The target is the polymer-forming cytoskeletal protein from Desulfovibrionaceae, possibly one domain of it.

Target: MAGKDMINAFLGAGAVFEGQLRFKGMVRIDCSFTGVIHSEGTLILGEKARVEGEIVVEQLVSNGTVIGNVTARNKATLQKNSKLVGNLATPYLDVEEGALLEGQVTMKRDGGVTANVPAPTSFDAASLPDVADQDDDAEAPKKKGWFKR

Starting binder: LNRIIEAFAEVLEEYPEVEDYFALKGKNAYIVLAELRVGGRPAPMAMVLDEGISVEEARRRLRREIERVINQ

Modelled complex:
């Protein structure tokens, strides 16, 4: 993918950082980070990533471990190797088979009082048994089952 | 966030030439990376500052570096 806005900052595996990160654009983390991460962009956590503390981003795409508080102002995607322990606030949540989420999830859409209905549970009618999202244009091959969580 | 990290963000956002940036406070230093666009051409910027710097000096050094990259 030529010309994509990939960040050139990389927090590699085996490193341990404690501190504060602010960014615009897209950042990938594959290491241990303890502290605060703030952005109006996208945070990508690889399989070896472990973040403990506070994450406030526009989008989170996680395949790693998060312990603490997460706010994803637009969307959070928990991929198959991800584990999130703590609090997650996001208007839209996509949970892939294998992901582990332990704690409280708040789904708030209008910046006010909004019903907390995770997308997978908003249509529990028997007419659509295997797809979790209402706007699922990207749902393709499901090699595994799906979660109702 | 740390006041210097917030100051970096404020300064970077003053310049429309700055498309993306990354500001990290590590153990002993601040690291700022940015991707600027100057005259339609990409222009990368990187800056490392010692932890002991004042907020106002951090702003001044970052502005100077951004303007240096913009003006070549």
């Amino acid at each position: 993918m030529a010309g994509k806005d990939m960040i050139n900052a990389f927090l590699g595996a085996g490193a341990v950082f404690e501190g504060q990160l602010r960014f615009k654009g897209m950042v990938r983390i594959d290491c241990s980070f303890t502290g605060v991460i703030h952005s109006e962009g996208t945070l990508i956590l690889g399989e070896k990533a472990r973040v403990e503390g506070e994450i406030v981003v526009e989008q989170l795409v996680s395949n790693g471990t998060v312990i603490g508080n997460v706010t994803a102002r637009n969307k959070a995607t928990l991929q198959k190797n991800s584990k999130l322990v703590g609090n997650l606030a996001t208007p839209y949540l996509d949970v892939e088979e294998g992901a582990l989420l332990e704690g409280q999830v708040t789904m708030k859409r209008d910046g006010g009082v909004t019903a907390n209905v995770p997308a997978p549970t908003s249509f529990d009618a028997a007419s659509l048994p295997d797809v979790a999202d209402q706007d699922d244009d990207a749902e393709a091959p499901k090699k595994k089952g799906w979660f109702k969580r | 966030l740390n006041r210097i990290i917030e100051a970096f963000a404020e300064v970077l956002e003053e310049y429309p030439e700055v498309e993306d940036y990354f500001a990290l406070k590590g153990k002993n230093a601040y690291i700022v990376l940015a991707e600027l666009r100057v005259g339609g051409r990409p222009a990368p910027m990187a800056m490392v500052l010692d932890e002991g710097i004042s907020v106002e000096e951090a702003r001044r050094r970052l502005r100077r570096e951004i303007e240096r990259v913009i003006n070549q």

Every structure and every verdict on binding here is a computer prediction; nothing has been measured in an assay.

## Candidate 1: E6D, A9L, Y21F

What happens if E6D and A9L alter the binder's first helix while Y21F strips a hydroxyl from its first strand? Together they are predicted to impair binding, so the starting design remains the best design so far. There, A9 packs against target R22, and E6 has no steady contact. Y21 lies along target R22, F23 and K24, and its backbone pairs with that of K24. The model finds no reliable placement for the candidate, so its new contacts can't be read. Leucine is much larger than alanine, and may crowd position 9.

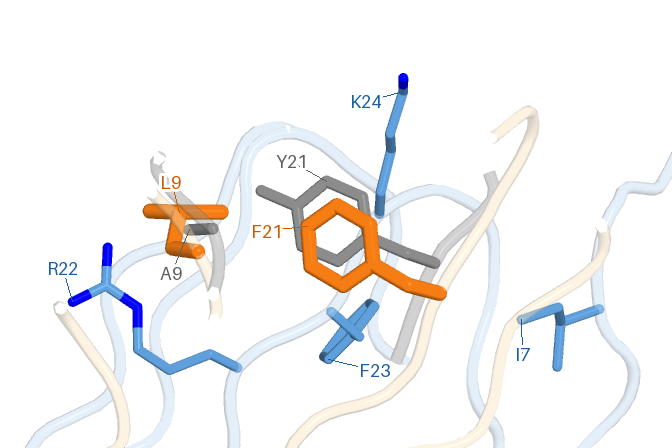
Y21F and A9L near target residues I7, R22, F23 and K24, with old side chains in gray, new ones in orange and the target in blue. Dashes in these pictures mark polar contacts in a single prediction; a bond that most other predictions lack is treated as absent in the text.

## Candidate 2: L1V, Y21D

Could a smaller side chain in the opening loop (L1V) and a negative charge on the first strand (Y21D) suit this target? The pair is expected to reduce affinity, and the starting design is kept. Its L1 rests on target Q20, R22, V36 and H38, while Y21 covers R22, F23 and K24. Aspartate might attract the positive R22 and K24, but it has no aromatic ring to lay over them, which may be the greater loss. Again, no dependable pose shows where the new side chains go.

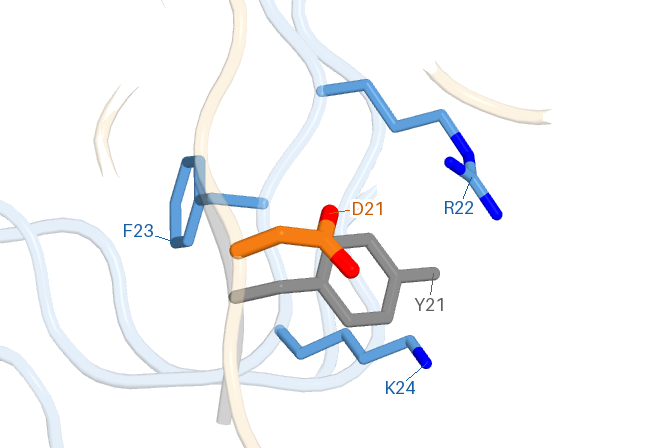
Y21D beside target residues R22, F23 and K24.

## Candidate 3: E19R, Y21E, L24M

Now three changes fall on the first strand: E19R, Y21E and L24M. Is a new charge pattern any help? Binding is predicted to be worse, and the starting design stays in place. Its E19 only brushes target K24, Y21 spans R22 to K24, and L24 packs on L21 and F33. The candidate's own contacts are unresolved. One plausible problem is E19R, which brings a positive charge near the positive K24.

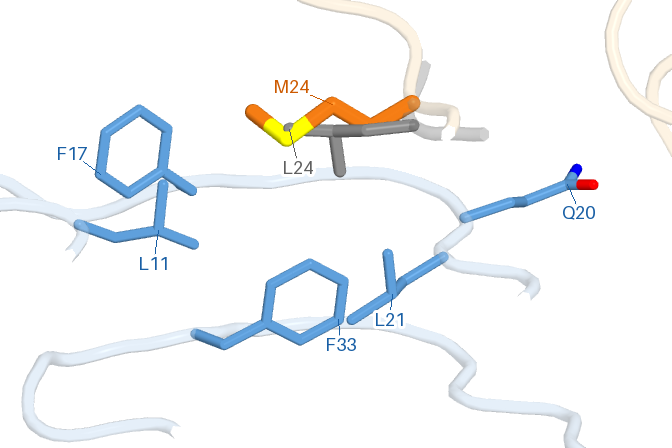
L24M with target residues L11, F17, Q20, L21 and F33.

## Candidate 4: E19N, Y21F, F22H

What if the strand takes E19N, Y21F and F22H together? This candidate, too, is expected to lose affinity, so nothing carries forward. In the best design so far, F22 is buried against target A9, L11, L21, F23 and V27, a greasy setting. Histidine is more polar than phenylalanine and probably fits there less well. With no trustworthy pose, the shares of E19N and Y21F remain unknown.

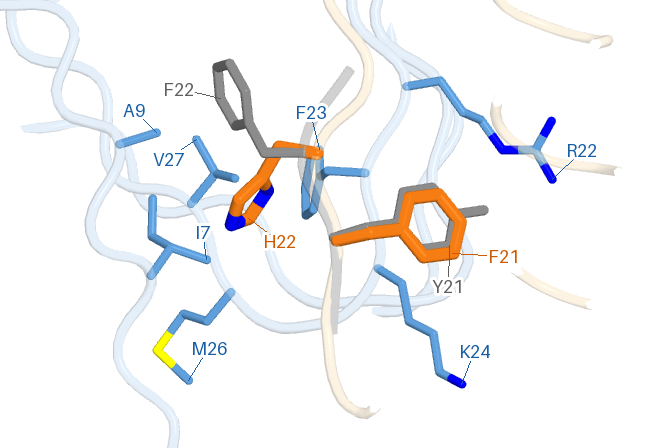
F22H and Y21F, laid onto the earlier design's pose, near target residues I7, A9, R22, F23, K24, M26 and V27.

## Candidate 5: L1N, E13Q, E19K

Next, consider L1N in the opening loop, E13Q on the first helix and E19K on the first strand. Does the interface tolerate them? Predicted binding gets worse, and the starting design survives. There, E13 forms a salt bridge with target R22. Glutamine is neutral and can't replace that attraction, a likely contributor to the loss. L1N also swaps a greasy side chain for a polar one, but the model gives no firm placement from which to judge it.

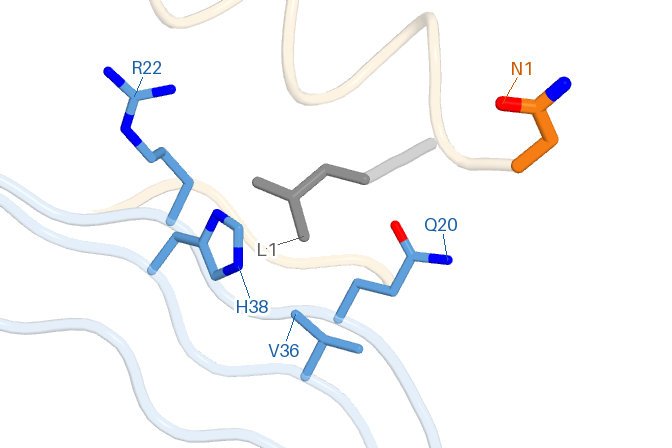
L1N, laid onto the earlier design's pose, near target residues Q20, R22, V36 and H38.

## Candidate 6: N2H, A23W

Can positions that meet the target through their backbones accept new side chains? N2H tests the opening loop and A23W the first strand. The result is predicted to impair binding; the starting design holds. Its N2 backbone hydrogen-bonds to target Q20, and its A23 backbone pairs with that of R22. Tryptophan is far bulkier than alanine and may disturb the pairing, though the model reaches no clear pose that would confirm this.

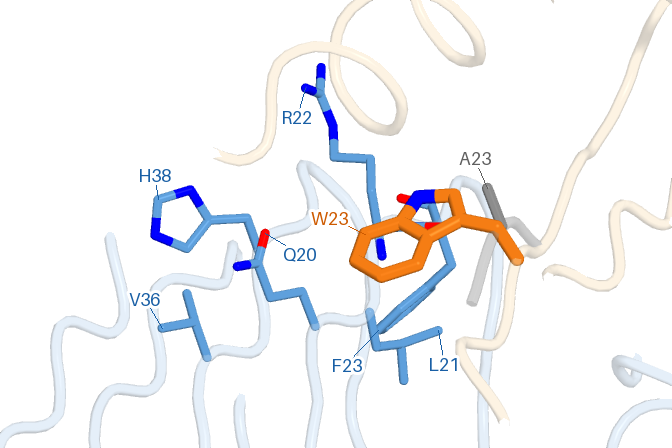
A23W, laid onto the earlier design's pose, near target residues Q20, L21, R22, F23, V36 and H38.

## Candidate 7: A9L, E19D, L24I

These changes look gentle: A9L enlarges a helix residue, E19D keeps the charge, and L24I keeps a greasy side chain. Is gentle good enough? Not by the prediction, which puts affinity lower and leaves the starting design in front. A9 had packed on target R22, L24 on L21 and F33, and E19 had only grazed K24. No settled pose emerges, and the known contacts don't explain the result.

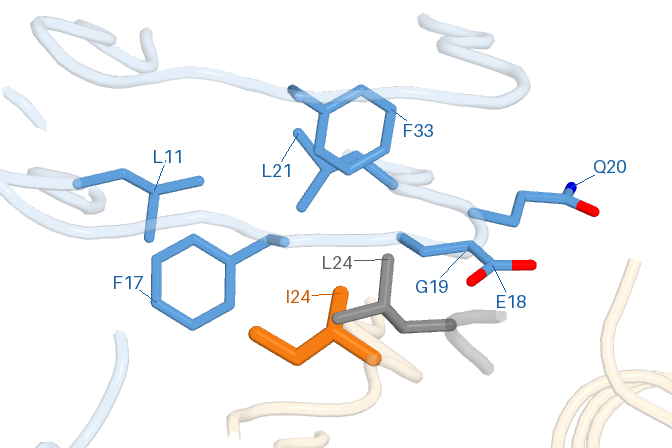
L24I near target residues L11, F17, E18, G19, Q20, L21 and F33.

## Candidate 8: N2T, I5Q, L33M

What follows from N2T in the opening loop, I5Q on the first helix and L33M on the second strand? Binding is expected to weaken, so the best design so far is still the starting one. In it, I5 packs on target R22, L33 lightly meets A9, and the N2 backbone holds Q20. Glutamine offers a more polar surface than isoleucine, which may weaken the packing on R22. The candidate's pose is too uncertain to show it.

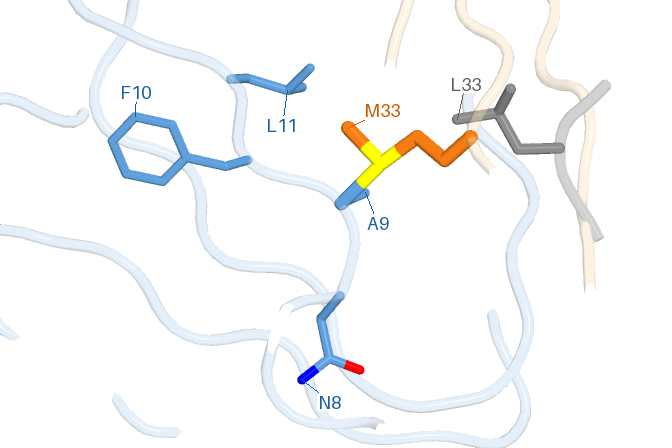
L33M near target residues N8, A9, F10 and L11.

## Candidate 9: E13L, V18H, A23G

Would a greasy residue serve better than a charged one at position 13? E13L asks that, alongside V18H in a loop and A23G on the first strand. The combination is predicted to impair binding and isn't adopted. Leucine can't form the salt bridge that E13 makes with target R22, a probable cost. V18 had made only slight contact with K24, while A23 had paired with R22 through its backbone. What becomes of either is unresolved.

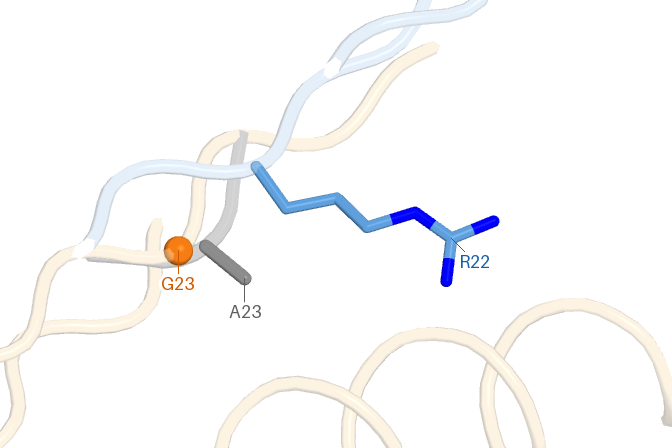
A23G beside target residue R22.

## Candidate 10: I5D, E35W

E35, on the second strand, sits near target D5, and both are negative. Does E35W bring relief, with I5D added on the first helix? The prediction says affinity falls, and the starting design remains. Removing the like charge isn't enough to rescue this pair. I5D replaces the greasy side chain that packs on target R22 with a small charged one, which may be part of the trouble. Without a reliable pose, the two effects can't be told apart.

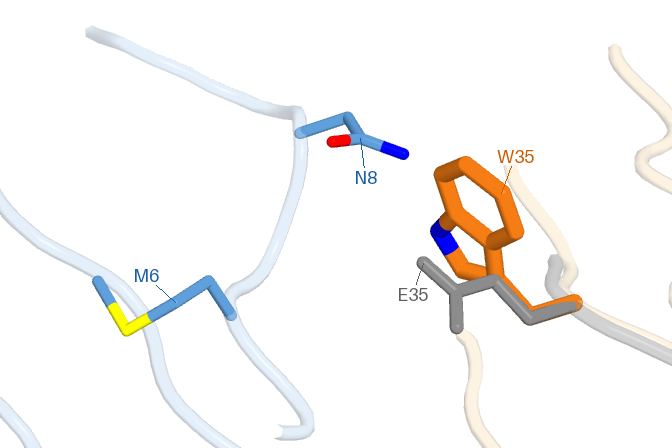
E35W, laid onto the earlier design's pose, near target residues M6 and N8.

## Candidate 11: L1S, A29S

How much does the opening leucine matter? L1S replaces it with a small polar residue, and A29S makes a slight change on the second strand. Predicted binding is about the same, so neither change is carried forward. L1 had packed on target Q20, R22, V36 and H38, whereas A29 had no steady contact. Losing L1's greasy surface might be expected to hurt, yet the contacts don't explain why it makes so little difference here.

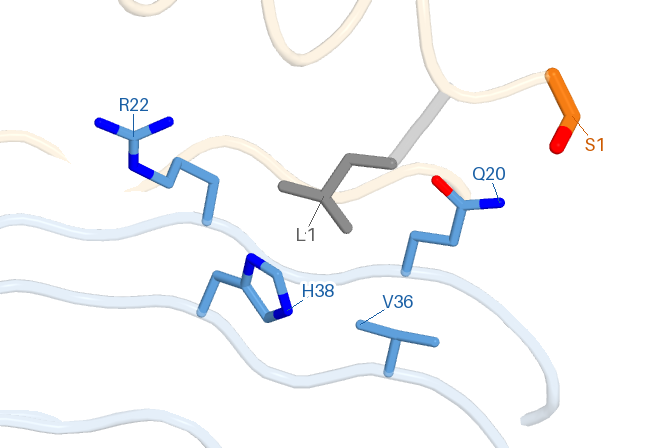
L1S, laid onto the earlier design's pose, near target residues Q20, R22, V36 and H38.

## Candidate 12: E13D, Y21N, A23Y

E13D keeps the negative charge on a shorter side chain, Y21N removes a ring, and A23Y adds one two positions along. Does moving the ring work? It is expected to reduce affinity, and the starting design is retained. Y21 had covered target R22, F23 and K24; asparagine has no aromatic surface to do the same, a likely loss. The model can't place this binder with confidence, so Y23's position remains open.

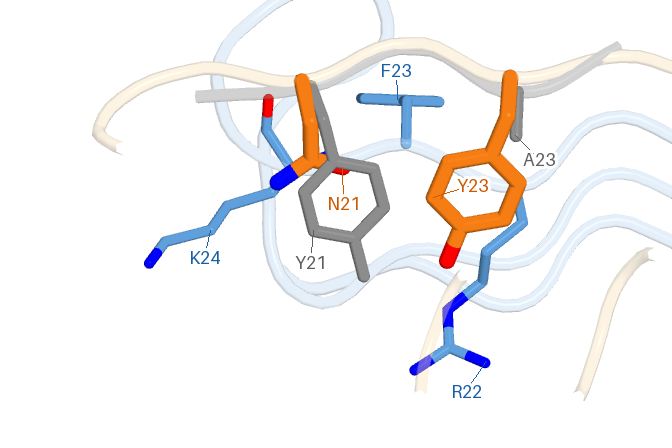
A23Y and Y21N, laid onto the earlier design's pose, near target residues R22, F23 and K24.

## Candidate 13: Y21W, L24F

What if both first-strand positions receive larger aromatic side chains, Y21W and L24F? Binding is predicted to improve greatly, and both changes carry forward into a new best design so far. W21 keeps the contacts of Y21 with target R22, F23 and K24, including the backbone pairing. F24 adds F17, E18, G19 and Q20 to the L21 and F33 that L24 touched. Elsewhere, F22 trades A9 and V27 for I7 and F10, and E13's salt bridge moves from R22 to K24. The broader aromatic surface probably helps, but the two changes aren't separated.

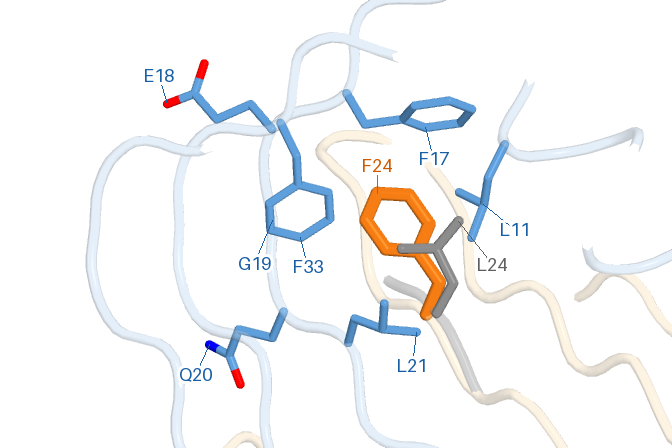
L24F near target residues L11, F17, E18, G19, Q20, L21 and F33.

## Candidate 14: F22M, M45R

Can a flexible methionine replace the phenylalanine between those two aromatics? F22M tries it, with M45R on the third strand. The pair is predicted to impair binding severely, so the best design so far is unchanged. F22 had packed on target I7, F10, L11 and L21; M22 reaches only L21 and F23. M45 had lightly touched M6, and R45 finds no steady partner. The pose shifts, and I31 and L33 both lose F10. A charged arginine is probably a poor match for greasy M6.

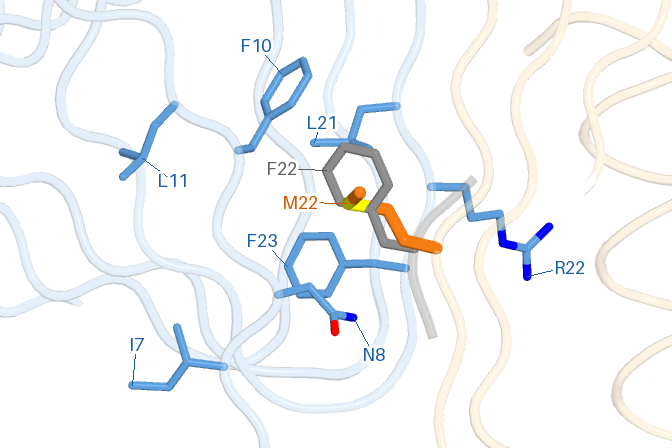
F22M near target residues I7, N8, F10, L11, L21, R22 and F23.

## Candidate 15: D20S, W21Y, K25H

In the best design so far, D20 forms a salt bridge with target K4. What do D20S, W21Y and K25H do to this strand? Affinity is expected to drop sharply, and none of them is kept. The binder adopts a different pose: backbone pairing at position 21 moves from K24 to R22, and at position 25 from Q20 to E18. S20 now packs on F23. Serine has no charge with which to hold K4, which may contribute.

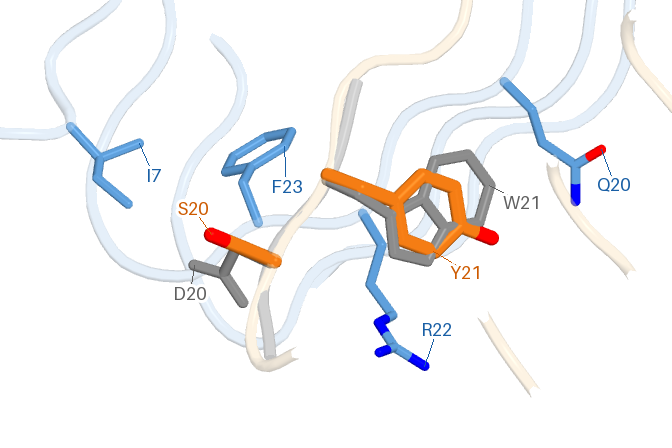
W21Y and D20S near target residues I7, Q20, R22 and F23, with the old binder laid onto the new pose.

## Candidate 16: N2Y, W21Y, F24N

Suppose W21Y restores the original tyrosine, F24N puts a polar residue at the other aromatic site, and N2Y enlarges the opening loop. Does the strand still hold? Binding is predicted to be far worse, and the best design so far stands. F24 had lain across target F17 through L21 and also F33. Asparagine is small and polar, so it probably can't replace that surface. No convincing pose remains to show more.

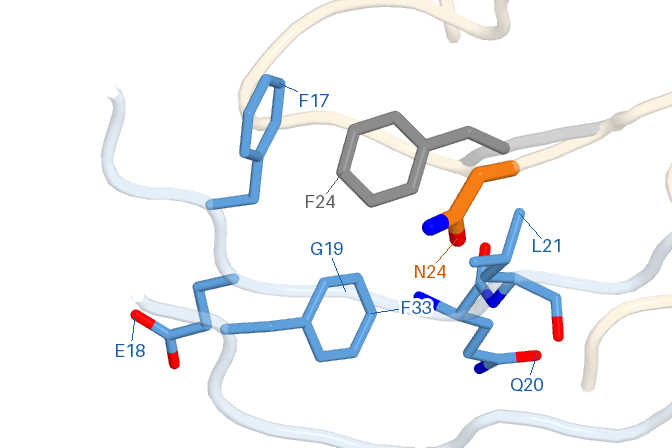
F24N, laid onto the earlier design's pose, near target residues F17, E18, G19, Q20, L21 and F33.

## Candidate 17: D20Y, A34F

Might still more aromatic surface help? D20Y adds a ring to the first strand and A34F another to the second. This time the prediction is a large loss of affinity, and both are dropped. Y20 packs on target N8, and the salt bridge from D20 to K4 is gone; tyrosine lacks the negative charge it needs, a likely cost. F34 has no steady contact, where A34 had slightly touched G3 and M6. F22 also leaves I7 and F10 for A9 and V27.

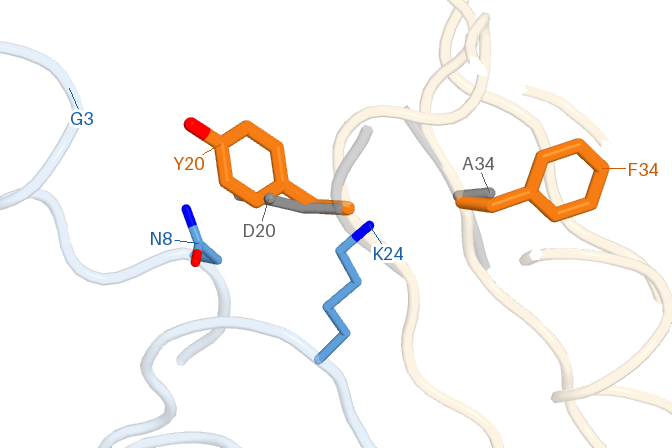
D20Y and A34F near target residues G3, N8 and K24, with the old binder laid onto the new pose.

## Candidate 18: N2D, A9V, F22I

What about N2D in the opening loop, a modest enlargement on the helix with A9V, and a greasy swap on the strand with F22I? Binding is predicted to improve, and all three changes join the new best design so far. V9 still packs on target R22. I22 keeps I7, F10 and L21, exchanging L11 for F23. There are losses too: D2 only skims Q20, and L1 leaves Q20, R22 and V36. Keeping greasy side chains at 9 and 22 may help offset them, though no single change can claim the gain.

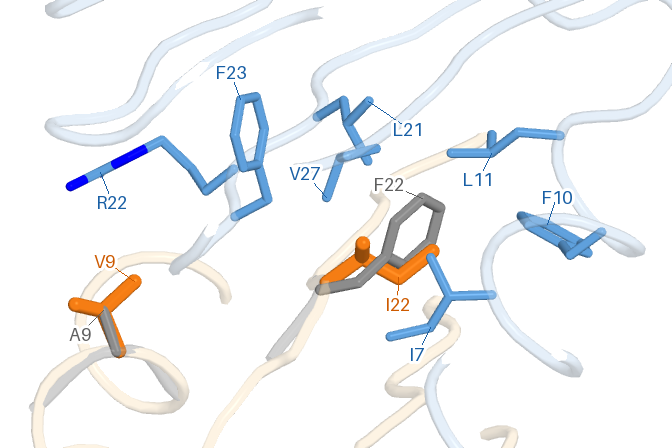
F22I and A9V near target residues I7, F10, L11, L21, R22, F23 and V27.

## Candidate 19: W21F, P44H

Is any aromatic enough at position 21? W21F tests a smaller ring, with P44H on the third strand. Binding is predicted to suffer badly, and the best design so far stays put. F21 keeps target F23, K24 and the backbone pairing but loses R22, perhaps because its ring is smaller. H44 gives up P44's light contacts with M1, A2, G3 and M6. D20 loses its salt bridge with K4, and I22 loses F10 and L21. L1 regains H38 and the D2 backbone regains Q20, without making up the difference.

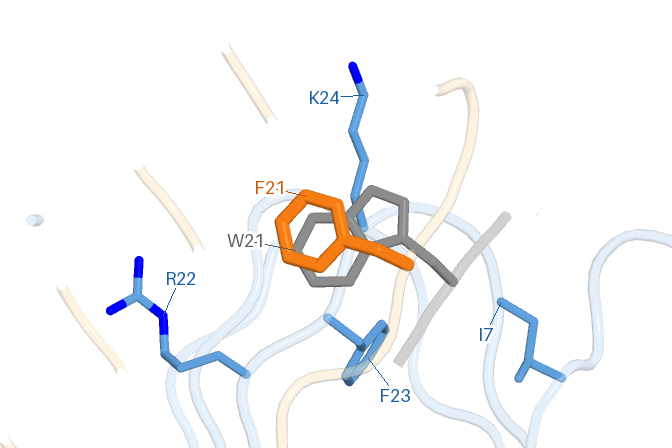
W21F near target residues I7, R22, F23 and K24.

## What this target wants from a binder

The overall best is the design with Y21W, L24F, N2D, A9V and F22I, predicted to bind far better than the start.

Final binder: LDRIIEAFVEVLEEYPEVEDWIAFKGKNAYIVLAELRVGGRPAPMAMVLDEGISVEEARRRLRREIERVINQ

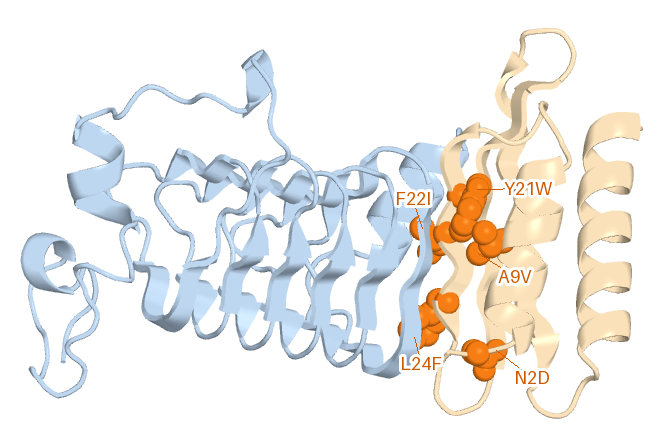
The whole final complex, with the target in pale blue, the binder in pale orange and the side chains that differ from the start as orange spheres.

The predictions favor a first strand that carries most of the interface. Position 21 favors tryptophan over target R22, F23 and K24; every candidate that moves away from tyrosine or tryptophan to something else fares worse, as do those that return to tyrosine. Position 24 favors phenylalanine, which spans F17 to L21 and F33. Position 22 needs a greasy side chain facing I7, F10, L21 and F23: isoleucine appears in the best design, while histidine and methionine appear in poorer ones.

Charge matters at the edges. D20 pairs with K4, and all three candidates that lose this salt bridge are predicted to be far worse. E13 pairs with K24 and E6 with R22, so negative side chains suit these positions. E35 packs on G3 and K4, and its side chain hydrogen-bonds to K4's backbone.

Greasy residues also belong at I5 and V9 against R22, and at I31 and L33 around F10. A23 is best left small, since it works through its backbone and glycine, tyrosine and tryptophan all appear in weaker candidates.

What to avoid, then, is polar residues at 22 or 24, loss of the negative charge at 20, and bulk at 23. Since every candidate combines changes, these remain leanings rather than proven rules.